# Mutations at a nanobody interface with a DUF2147 protein

The binder, a 119-residue nanobody, covers a largely nonpolar surface of β-strands and adjoining loops on a DUF2147 domain-containing protein from Beijerinckiaceae. All structures here are computed models, and all binding outcomes are predictions drawn from them rather than measurements.

Target sequence: MNHLTAAAAAIIAALSSPSVASPAGEWRIADGTANVAIRSCGANFCGYVSWAKDSDMIGKPVLISMKPNGDVWAGSIVNARDGQKYIGRMSLRGEQVLKVEGCVLGGMICGGQQWSRLK

Starting binder: EVQLVESGGGLVKPGGSLRLSCAASGFTIEDGMNFWFRQAPGKEREFVSAIDPKRSTQYADSVKGRFTISRDNAKNSLYLQMNSLRAEDTAVYYCVTILPFIFFSEDYWGQGTLVTVSS

Modelled complex:
Amino acid sequence: MNHLTAAAAAIIAALSSPSVASPAGEWRIADGTANVAIRSCGANFCGYVSWAKDSDMIGKPVLISMKPNGDVWAGSIVNARDGQKYIGRMSLRGEQVLKVEGCVLGGMICGGQQWSRLK
Amino acid sequence: EVQLVESGGGLVKPGGSLRLSCAASGFTIEDGMNFWFRQAPGKEREFVSAIDPKRSTQYADSVKGRFTISRDNAKNSLYLQMNSLRAEDTAVYYCVTILPFIFFSEDYWGQGTLVTVSS
């Protein structure tokens, strides 16, 4: 009786230690027209277009200095076409989905996407 | 392809009301940051109102309490109810959507609809 409880506790302990998934990796944006590679940049994360239907976009920065703050990373998002910066936030929804938000008007008006992990 | 088509402009007397409509096609309007801008003759474009996917709203101080932005997701449409109109509200009104960000945080603009407030 009590030995089964101890074995279940060990299994629970192994299951109860989930690592926080990293935003690092390669991500497919919502409409499928580009991928973004996210890598560490100092203590933060940075993101660059790794592939795009419009090849002129490849290599451009789109996430700048995404600083950890609890379950969210916050920094700047850049429109790769015109260089316009937005207040940026991202968070993981499980290991395979990244919610990415850009805001204008001092953070009062926000819009976002969900990206799918490729790697 | 993304399109925004405004309608509902016209001539109205001071104190009157108009409702502007903006029909969106090629995307889901509720996914974007949606705006009304206006441009009076000889002036630069100015912000009027905004609504985001979470229905957070903002208004220019000059229109607060008189104008109301709204969105009908089922009709894929954005509206601007304009009450207590004044001569200084005379302008071409533009429906604008920013689909969040990256190189596709593009400003999509409608053709504009003319509002004339005149005795």
């Amino acid at each position: 009786m009590n030995h089964l409880t101890a074995a279940a506790a060990a299994i629970i302990a192994a299951l109860s230690s989930p690592s926080v998934a990293s935003p690092a990796g390669e991500w497919r944006i919502a409409d499928g027209t580009a991928n973004v590679a996210i890598r560490s940049c100092g203590a933060n994360f940075c993101g660059y277009v790794s592939w795009a239907k419009d090849s002129d976009m490849i290599g451009k920065p789109v996430l700048i200095s995404m600083k950890p703050n609890g379950d969210v990373w916050a920094g700047s998002i850049v429109n790769a076409r015109d260089g316009q910066k937005y207040i940026g936030r991202m968070s993981l929804r499980g290991e395979q989905v990244l919610k990415v938000e850009g805001c204008v008007l001092g953070g009062m008006i926000c819009g976002g996407q969900q990206w799918s992990r490729l790697k | 392809e993304v399109q925004l088509v405004e309608s509902g402009g016209g001539l109205v007397k001071p104190g009157g009301s108009l409702r502007l409509s903006c029909a969106a096609s090629g995307f889901t309007i509720e996914d974007g940051m949606n705006f009304w801008f206006r441009q009076a003759p000889g002036k630069e474009r100015e912000f009027v109102s905004a609504i985001d996917p979470k229905r957070s709203t903002q208004y220019a101080d000059s229109v607060k309490g008189r104008f109301t932005i709204s969105r009908d997701n089922a009709k894929n449409s954005l509206y601007l109810q304009m009450n207590s109109l004044r001569a200084e509200d005379t302008a071409v009104y533009y429906c604008v959507t920013i689909l969040p960000f990256i190189f596709f945080s593009e400003d999509y603009w409608g053709q504009g609809t003319l509002v004339t407030v005149s005795s």

Numbering is sequential along each chain, not by an antibody scheme. Initially, CDR1, CDR2 and the framework cover the target segment from V104 to G111, while CDR3 reaches toward target I29, V62 and I77. Each step mutates the reference, meaning the best design so far.

## Step 1: A50V/F101V

Binder A50 in CDR2 touches target I109, and binder F101 in CDR3 lies against target I77, V100, E101 and G102. When introduced into this binder, A50V/F101V is predicted to impair binding, so the starting design remains the reference. The mutant cannot be placed reliably. Crowding at position 50 and loss of the aromatic ring are both possible causes.

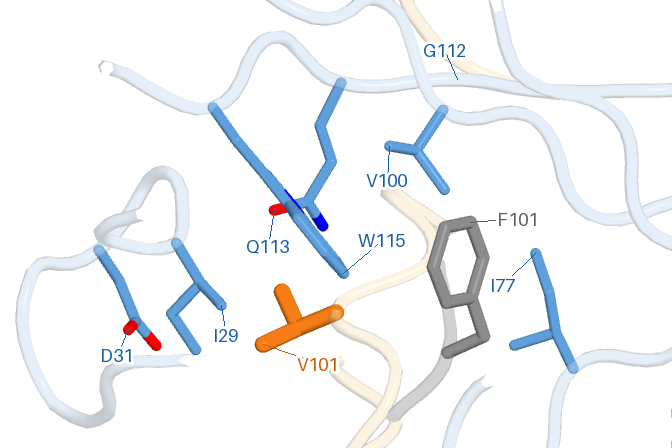
F101V near target I77, V100 and W115, with the old side chain gray, the new one orange and target residues blue. Throughout, dashed lines are the polar contacts of just the one model drawn; a bond that most other predictions lack is treated as absent in the text.

## Step 2: D52I/P53S

In CDR2, binder D52 touches target I109 and C110 and hydrogen-bonds to the latter's backbone, while binder P53 meets target G111. The D52I/P53S change seems to hurt predicted binding severely and is dropped. No dependable complex emerges. Isoleucine cannot form a side-chain hydrogen bond, and losing proline may loosen the loop.

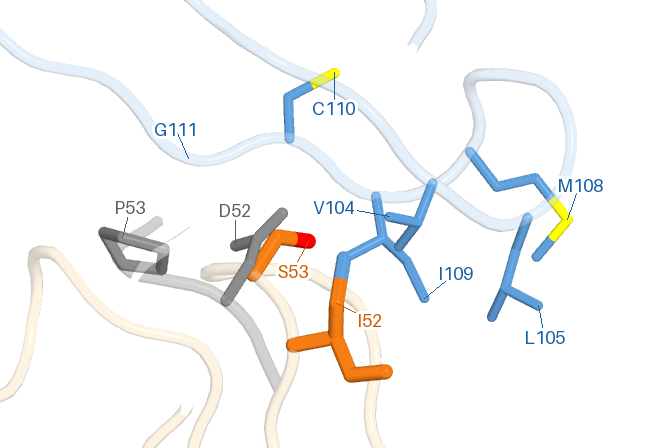
D52I/P53S beside target I109, C110 and G111.

## Step 3: F104H

Binder F104 in CDR3 rests on target I29. Grafting F104H onto the reference leaves its predicted grip about unchanged, and the mutation is not retained. Histidine only grazes target D31 and N79, while binder F101 gains a backbone hydrogen bond to target N79. The original ring contact may be worth little, or the new bond may offset its loss.

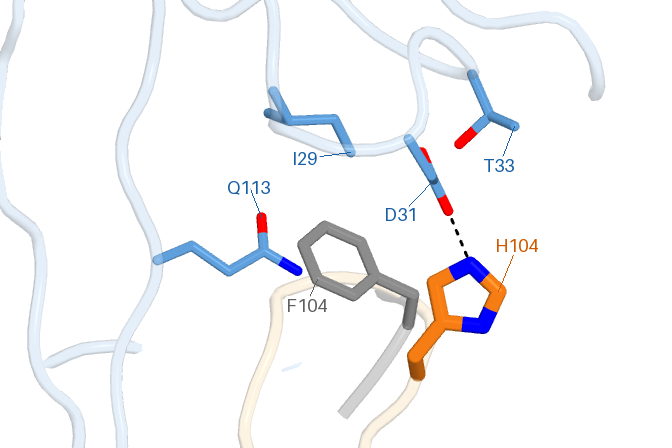
F104H near target I29, D31 and T33.

## Step 4: P100F/S105L

In CDR3, binder P100 sits on target G111 and G112, and binder S105 brushes target N79. Predicted binding after P100F/S105L is better than that of the reference, and both mutations carry forward.

Binder F100 spans target I77, E101, G102 and G112, with a backbone hydrogen bond to target Q113. Binder L105 meets target Y86. Glycines leave a strand's surface open to a flat ring, and leucine suits a tyrosine neighbour, so either mutation may help by burying nonpolar surface.

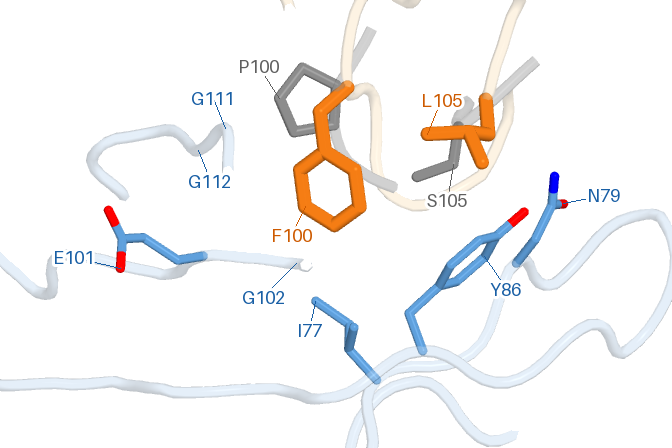
P100F/S105L with target I77, Y86, G102 and G112.

## Step 5: M33I/F100W

Binder M33 in CDR1 lies along target I109, C110 and G111, while binder F100 bridges target I77, E101, G102 and G112. When introduced together, M33I/F100W greatly impairs predicted binding and is discarded. Isoleucine keeps methionine's partners, but tryptophan retains only target I77 and the backbone bond to Q113. The larger ring may fit poorly, although its effect is not isolated.

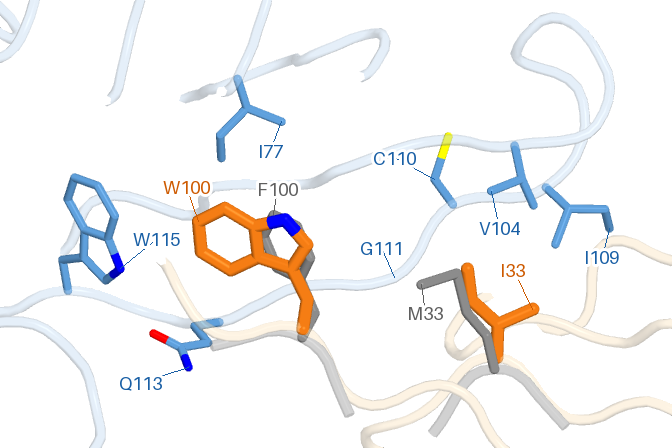
M33I/F100W with target I77, I109, C110 and Q113.

## Step 6: D52T/F103Y

Binder D52 bonds to the backbone of target C110, and binder F103 in CDR3 sits among target I29, A34, V49, V62 and A80. The D52T/F103Y change seems to hurt badly in the model, and the reference stands. The mutant's placement is uncertain. Threonine may miss the hydrogen bond, and tyrosine's hydroxyl may be costly in nonpolar surroundings.

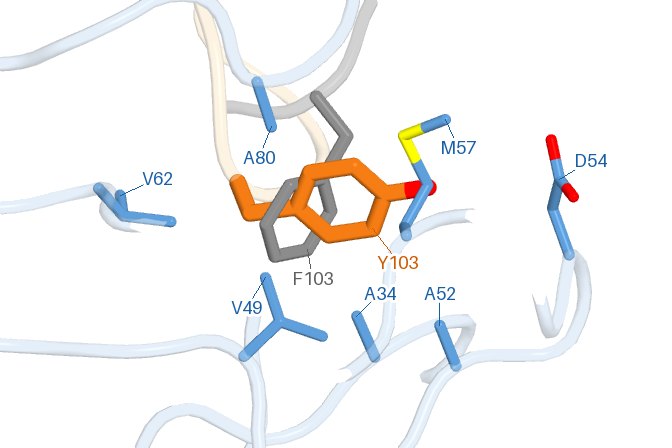
F103Y among target A34, V49, V62 and A80.

## Step 7: M33Y/F103Y

Binder M33 covers target I109 through G111, and binder F103 occupies the nonpolar patch around target V49. Grafting M33Y/F103Y onto the reference sharply loosens its predicted grip, so neither mutation is kept.

The binder shifts: its Y33 retains only target G111, and its Y103 moves to target D54 and M57. Contacts appear elsewhere, including binder F37 with target L105, but binder A50 and D52 release target I109 and the bond to target C110 disappears. Accommodating either tyrosine may pull CDR2 out of position.

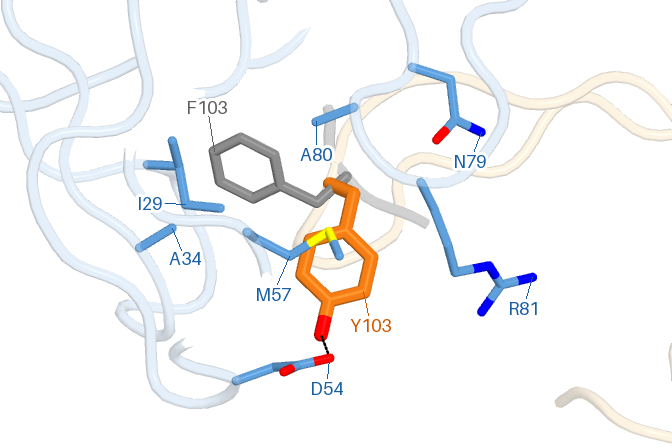
F103Y near target I29, D54 and M57.

## Step 8: Q58Y/F103P

Binder Q58 in CDR2 touches target L105, M108 and I109, while binder F103 covers the patch around target V49. Computed binding after Q58Y/F103P is far worse than that of the reference, which is retained. The model gives no trustworthy arrangement. Proline removes the aromatic ring and restricts the backbone, which could distort CDR3, while tyrosine could crowd CDR2.

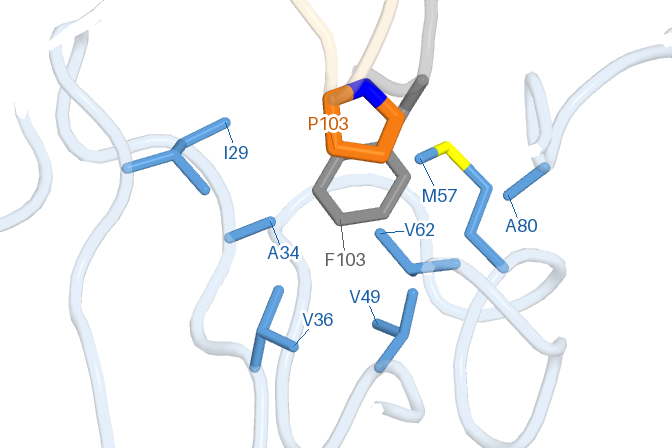
F103P with target I29, A34, V49 and V62.

## Step 9: F104L/D107R

In CDR3, binder F104 now only skims target N79, and binder D107 has no lasting partner on the target. When introduced into this binder, F104L/D107R improves predicted binding and yields the new reference.

Leucine settles against target V62, I77 and W115. Arginine forms a salt bridge with target D82 and both touches and hydrogen-bonds to target Q84. Binder F103 also reaches target D54, and binder E106 hydrogen-bonds to target N79. Better nonpolar fit and complementary charge may both contribute.

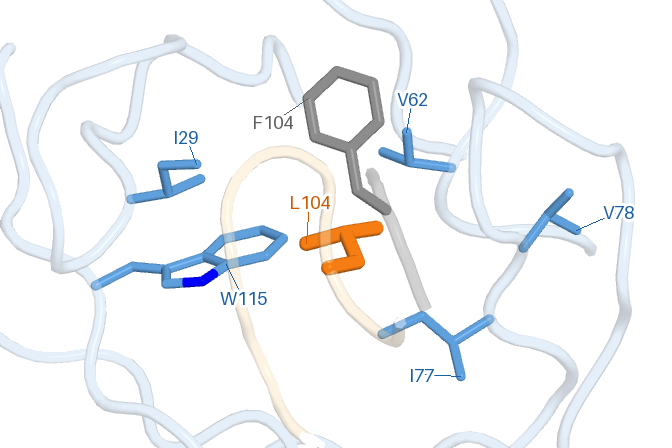
F104L near target V62, I77 and W115, with the old binder superimposed on the new pose.

## Step 10: D52F/F100N

Binder D52 holds target I109 and the C110 backbone, while binder F100 covers target I77, V100, E101 and G111 through Q113. The D52F/F100N change seems to hurt predicted binding greatly and is set aside. No reliable geometry results, but the swap plausibly sacrifices both a hydrogen bond and a broad packing surface.

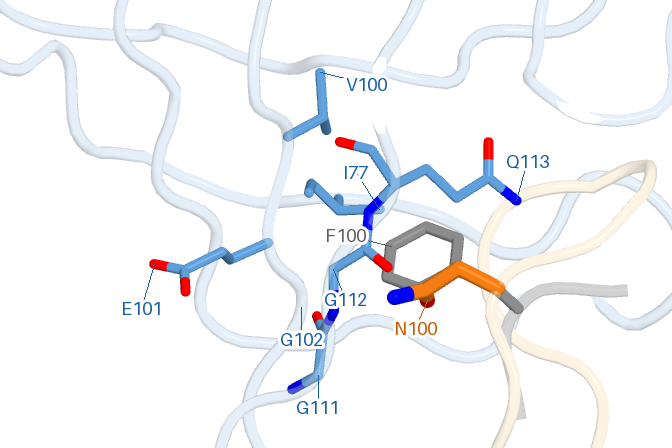
F100N with target I77, V100, G112 and Q113.

## Step 11: M33N/L105Y

Binder M33 contacts target I109 through G111. Binder L105 touches target I77, Y86 and G102 and makes a backbone hydrogen bond to target N79. Grafting M33N/L105Y onto the reference is expected to loosen its grip drastically, and the pair is dropped. The binding mode is unresolved. Asparagine may be too short and polar, or tyrosine too bulky.

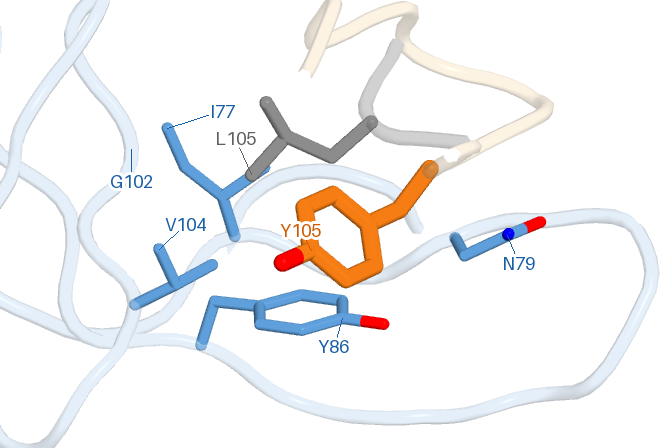
L105Y beside target I77, N79 and Y86.

## Step 12: D52Y/T57I

In CDR2, binder D52 engages target I109 and the C110 backbone, whereas binder T57 only grazes target I109. Predicted binding after D52Y/T57I is far worse than that of the reference, which stays. The new contacts cannot be assigned, though a large ring probably cannot reproduce aspartate's close approach to the backbone.

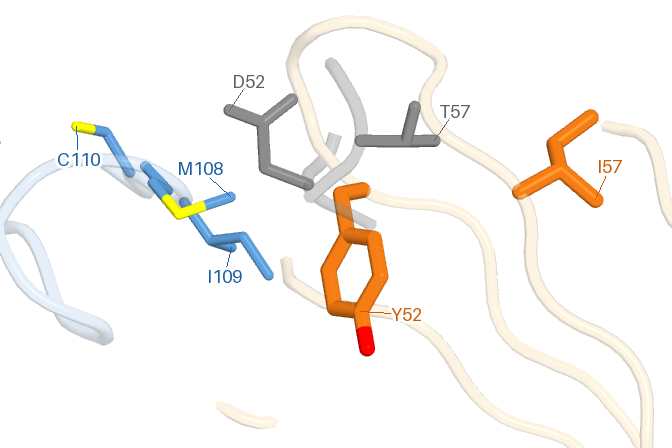
D52Y/T57I beside target M108, I109 and C110.

## Step 13: L104N/R107I

Binder L104 nestles against target V62, I77 and W115, and binder R107 pairs with target D82 and Q84. When introduced here, L104N/R107I strongly impairs modelled binding and is not kept. Asparagine merely brushes target N79, and isoleucine finds no stable partner. Binder Q58 and F100 also lose contacts. The loss of nonpolar packing, the salt bridge or both is the likely cause.

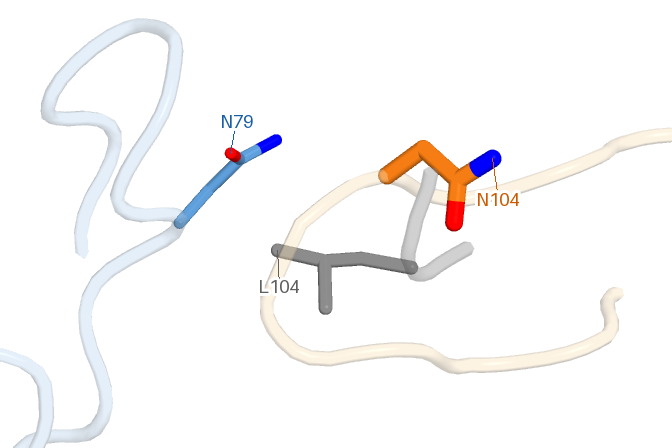
L104N near target N79, with the old binder superimposed on the new pose.

## Step 14: F100M/L105I

Binder F100 spans target I77, V100, E101 and G111 through Q113, while binder L105 meets target I77, Y86 and G102. The F100M/L105I change seems to hurt predicted binding, leaving the reference in place.

Methionine keeps much of the site but loses target V100 and E101. Isoleucine keeps target Y86 and the backbone bond to N79 but leaves target I77 and G102. Binder E106 also loses its bond to target N79. Both replacements are nonpolar, which suggests that shape matters too.

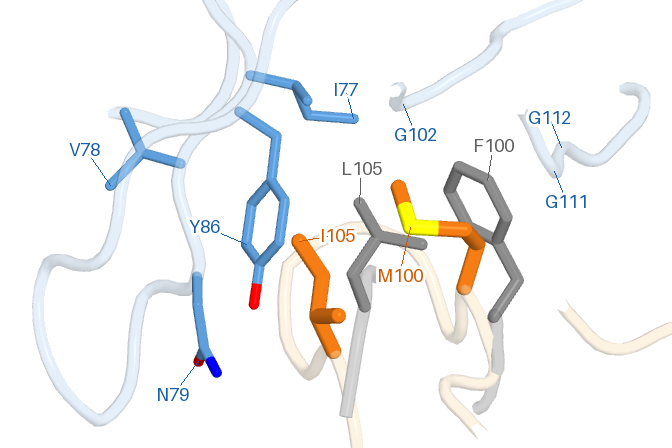
F100M/L105I with target I77, N79, Y86 and G112.

## Step 15: A50S/F103L

Binder A50 touches target I109, and binder F103 now lies against target A52, D54, M57 and R81. Grafting A50S/F103L onto the reference greatly weakens its computed grip, and both mutations are discarded. Without a credible complex, the cause is open: serine adds polarity beside a nonpolar residue, and leucine offers less surface than phenylalanine.

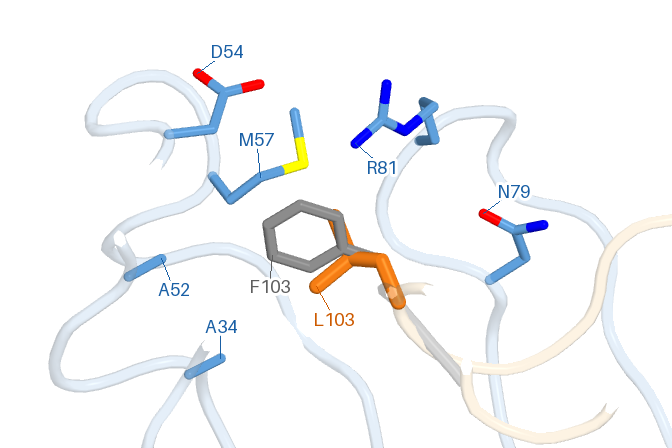
F103L among target A52, D54, M57 and R81.

## Step 16: I102G

Binder I102 in CDR3 makes only glancing contact with target D31 and R81. Predicted binding after I102G is far better than that of the reference, which this mutant replaces.

Glycine forms a backbone hydrogen bond to target Q113. Binder F103 leaves target D54 for I29 and V62, and binder L104 gains target M57, although binder F100 gives up target V100 and E101. Removing a little-used, branched side chain probably lets the loop bend and seat its neighbours better.

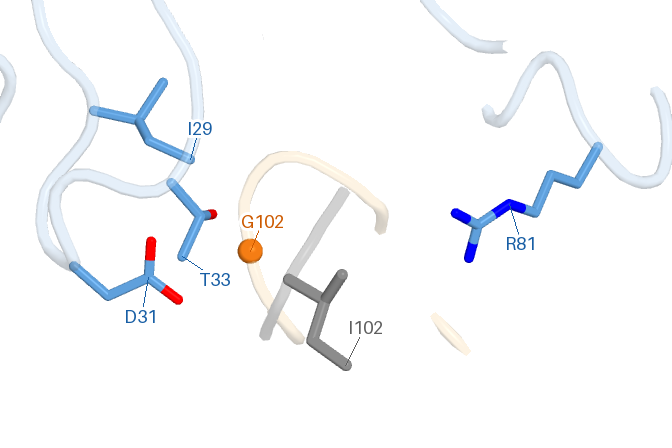
I102G near target I29, D31, T33 and R81.

## Step 17: F100L/F103M

Binder F100 covers target I77 and G111 through Q113, and binder F103 sits among target I29, A34, V49, M57 and V62. When introduced into this binder, F100L/F103M severely impairs predicted binding and is dropped. Leucine loses target I77 and G111, methionine loses target V62, and binder L105 leaves target G102. One or both sites appear to need the breadth of a phenyl ring.

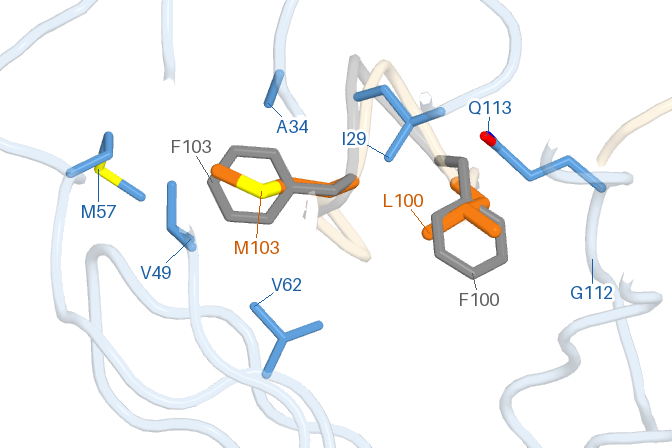
F100L/F103M with target I29, V49, V62 and Q113.

## Step 18: D52T/I98V

Binder D52 contacts target I109 and bonds to the C110 backbone, while binder I98 in CDR3 touches target Y86. The D52T/I98V change seems to hurt predicted binding greatly and is not adopted. Both replacements keep their packing partners, but the hydrogen bond is lost, as is the one from binder S56 to the target M108 backbone. Binder Q58 and F100 also shed contacts. Aspartate may organize CDR2, though a cost from valine cannot be excluded.

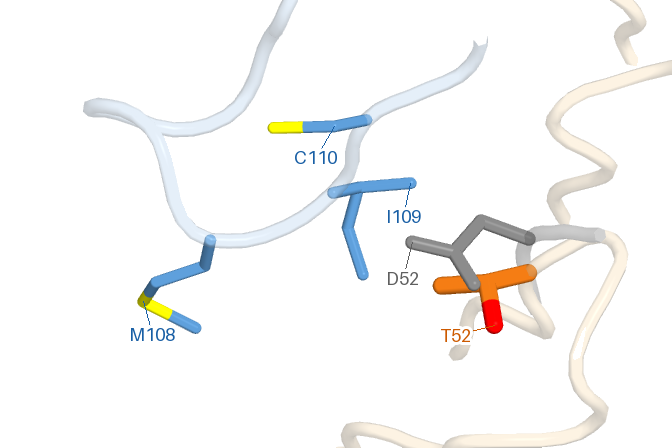
D52T beside target M108, I109 and C110.

## P100F/I102G/F104L/S105L/D107R

The best design combines steps 4, 9 and 16. Its interface is modelled with confidence, and its predicted binding is far better than that of the starting binder.

Final binder: EVQLVESGGGLVKPGGSLRLSCAASGFTIEDGMNFWFRQAPGKEREFVSAIDPKRSTQYADSVKGRFTISRDNAKNSLYLQMNSLRAEDTAVYYCVTILFFGFLLERYWGQGTLVTVSS

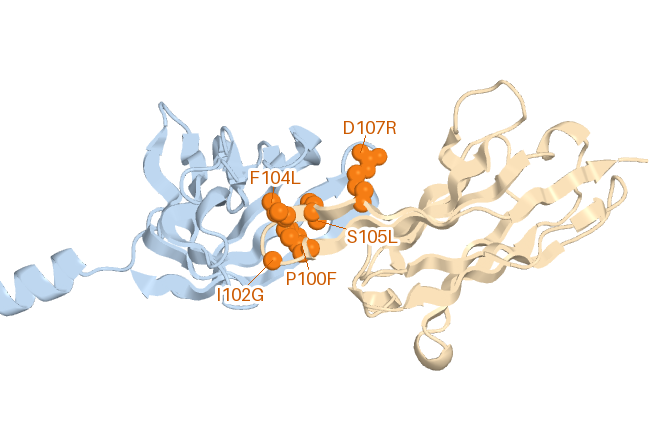
The whole final complex, with the target pale blue, the binder pale orange and side chains that differ from the start as orange spheres.

The predictions favor a CDR3 with phenylalanine at 100 over target I77, G111 and G112, and another at 103 in the nonpolar patch around target I29 and V62. Between them they favor glycine at 102, the only gain traced to a single mutation. Leucines suit binder 104, near target M57, and 105, against target Y86. Arginine suits binder 107, although the final model keeps its contact with target Q84 without the earlier salt bridge. Around target I109, the predictions favor retaining binder M33, a small A50, Q58, and the hydrogen bonds from binder D52 and S56 to the target backbone.

The changes to avoid are inferred from paired mutations, so each is tentative. On the binder, the predictions disfavor replacing D52, exchanging the phenyl ring at 100 or 103 for larger, smaller or more polar groups, and placing tyrosine at 33 or 105.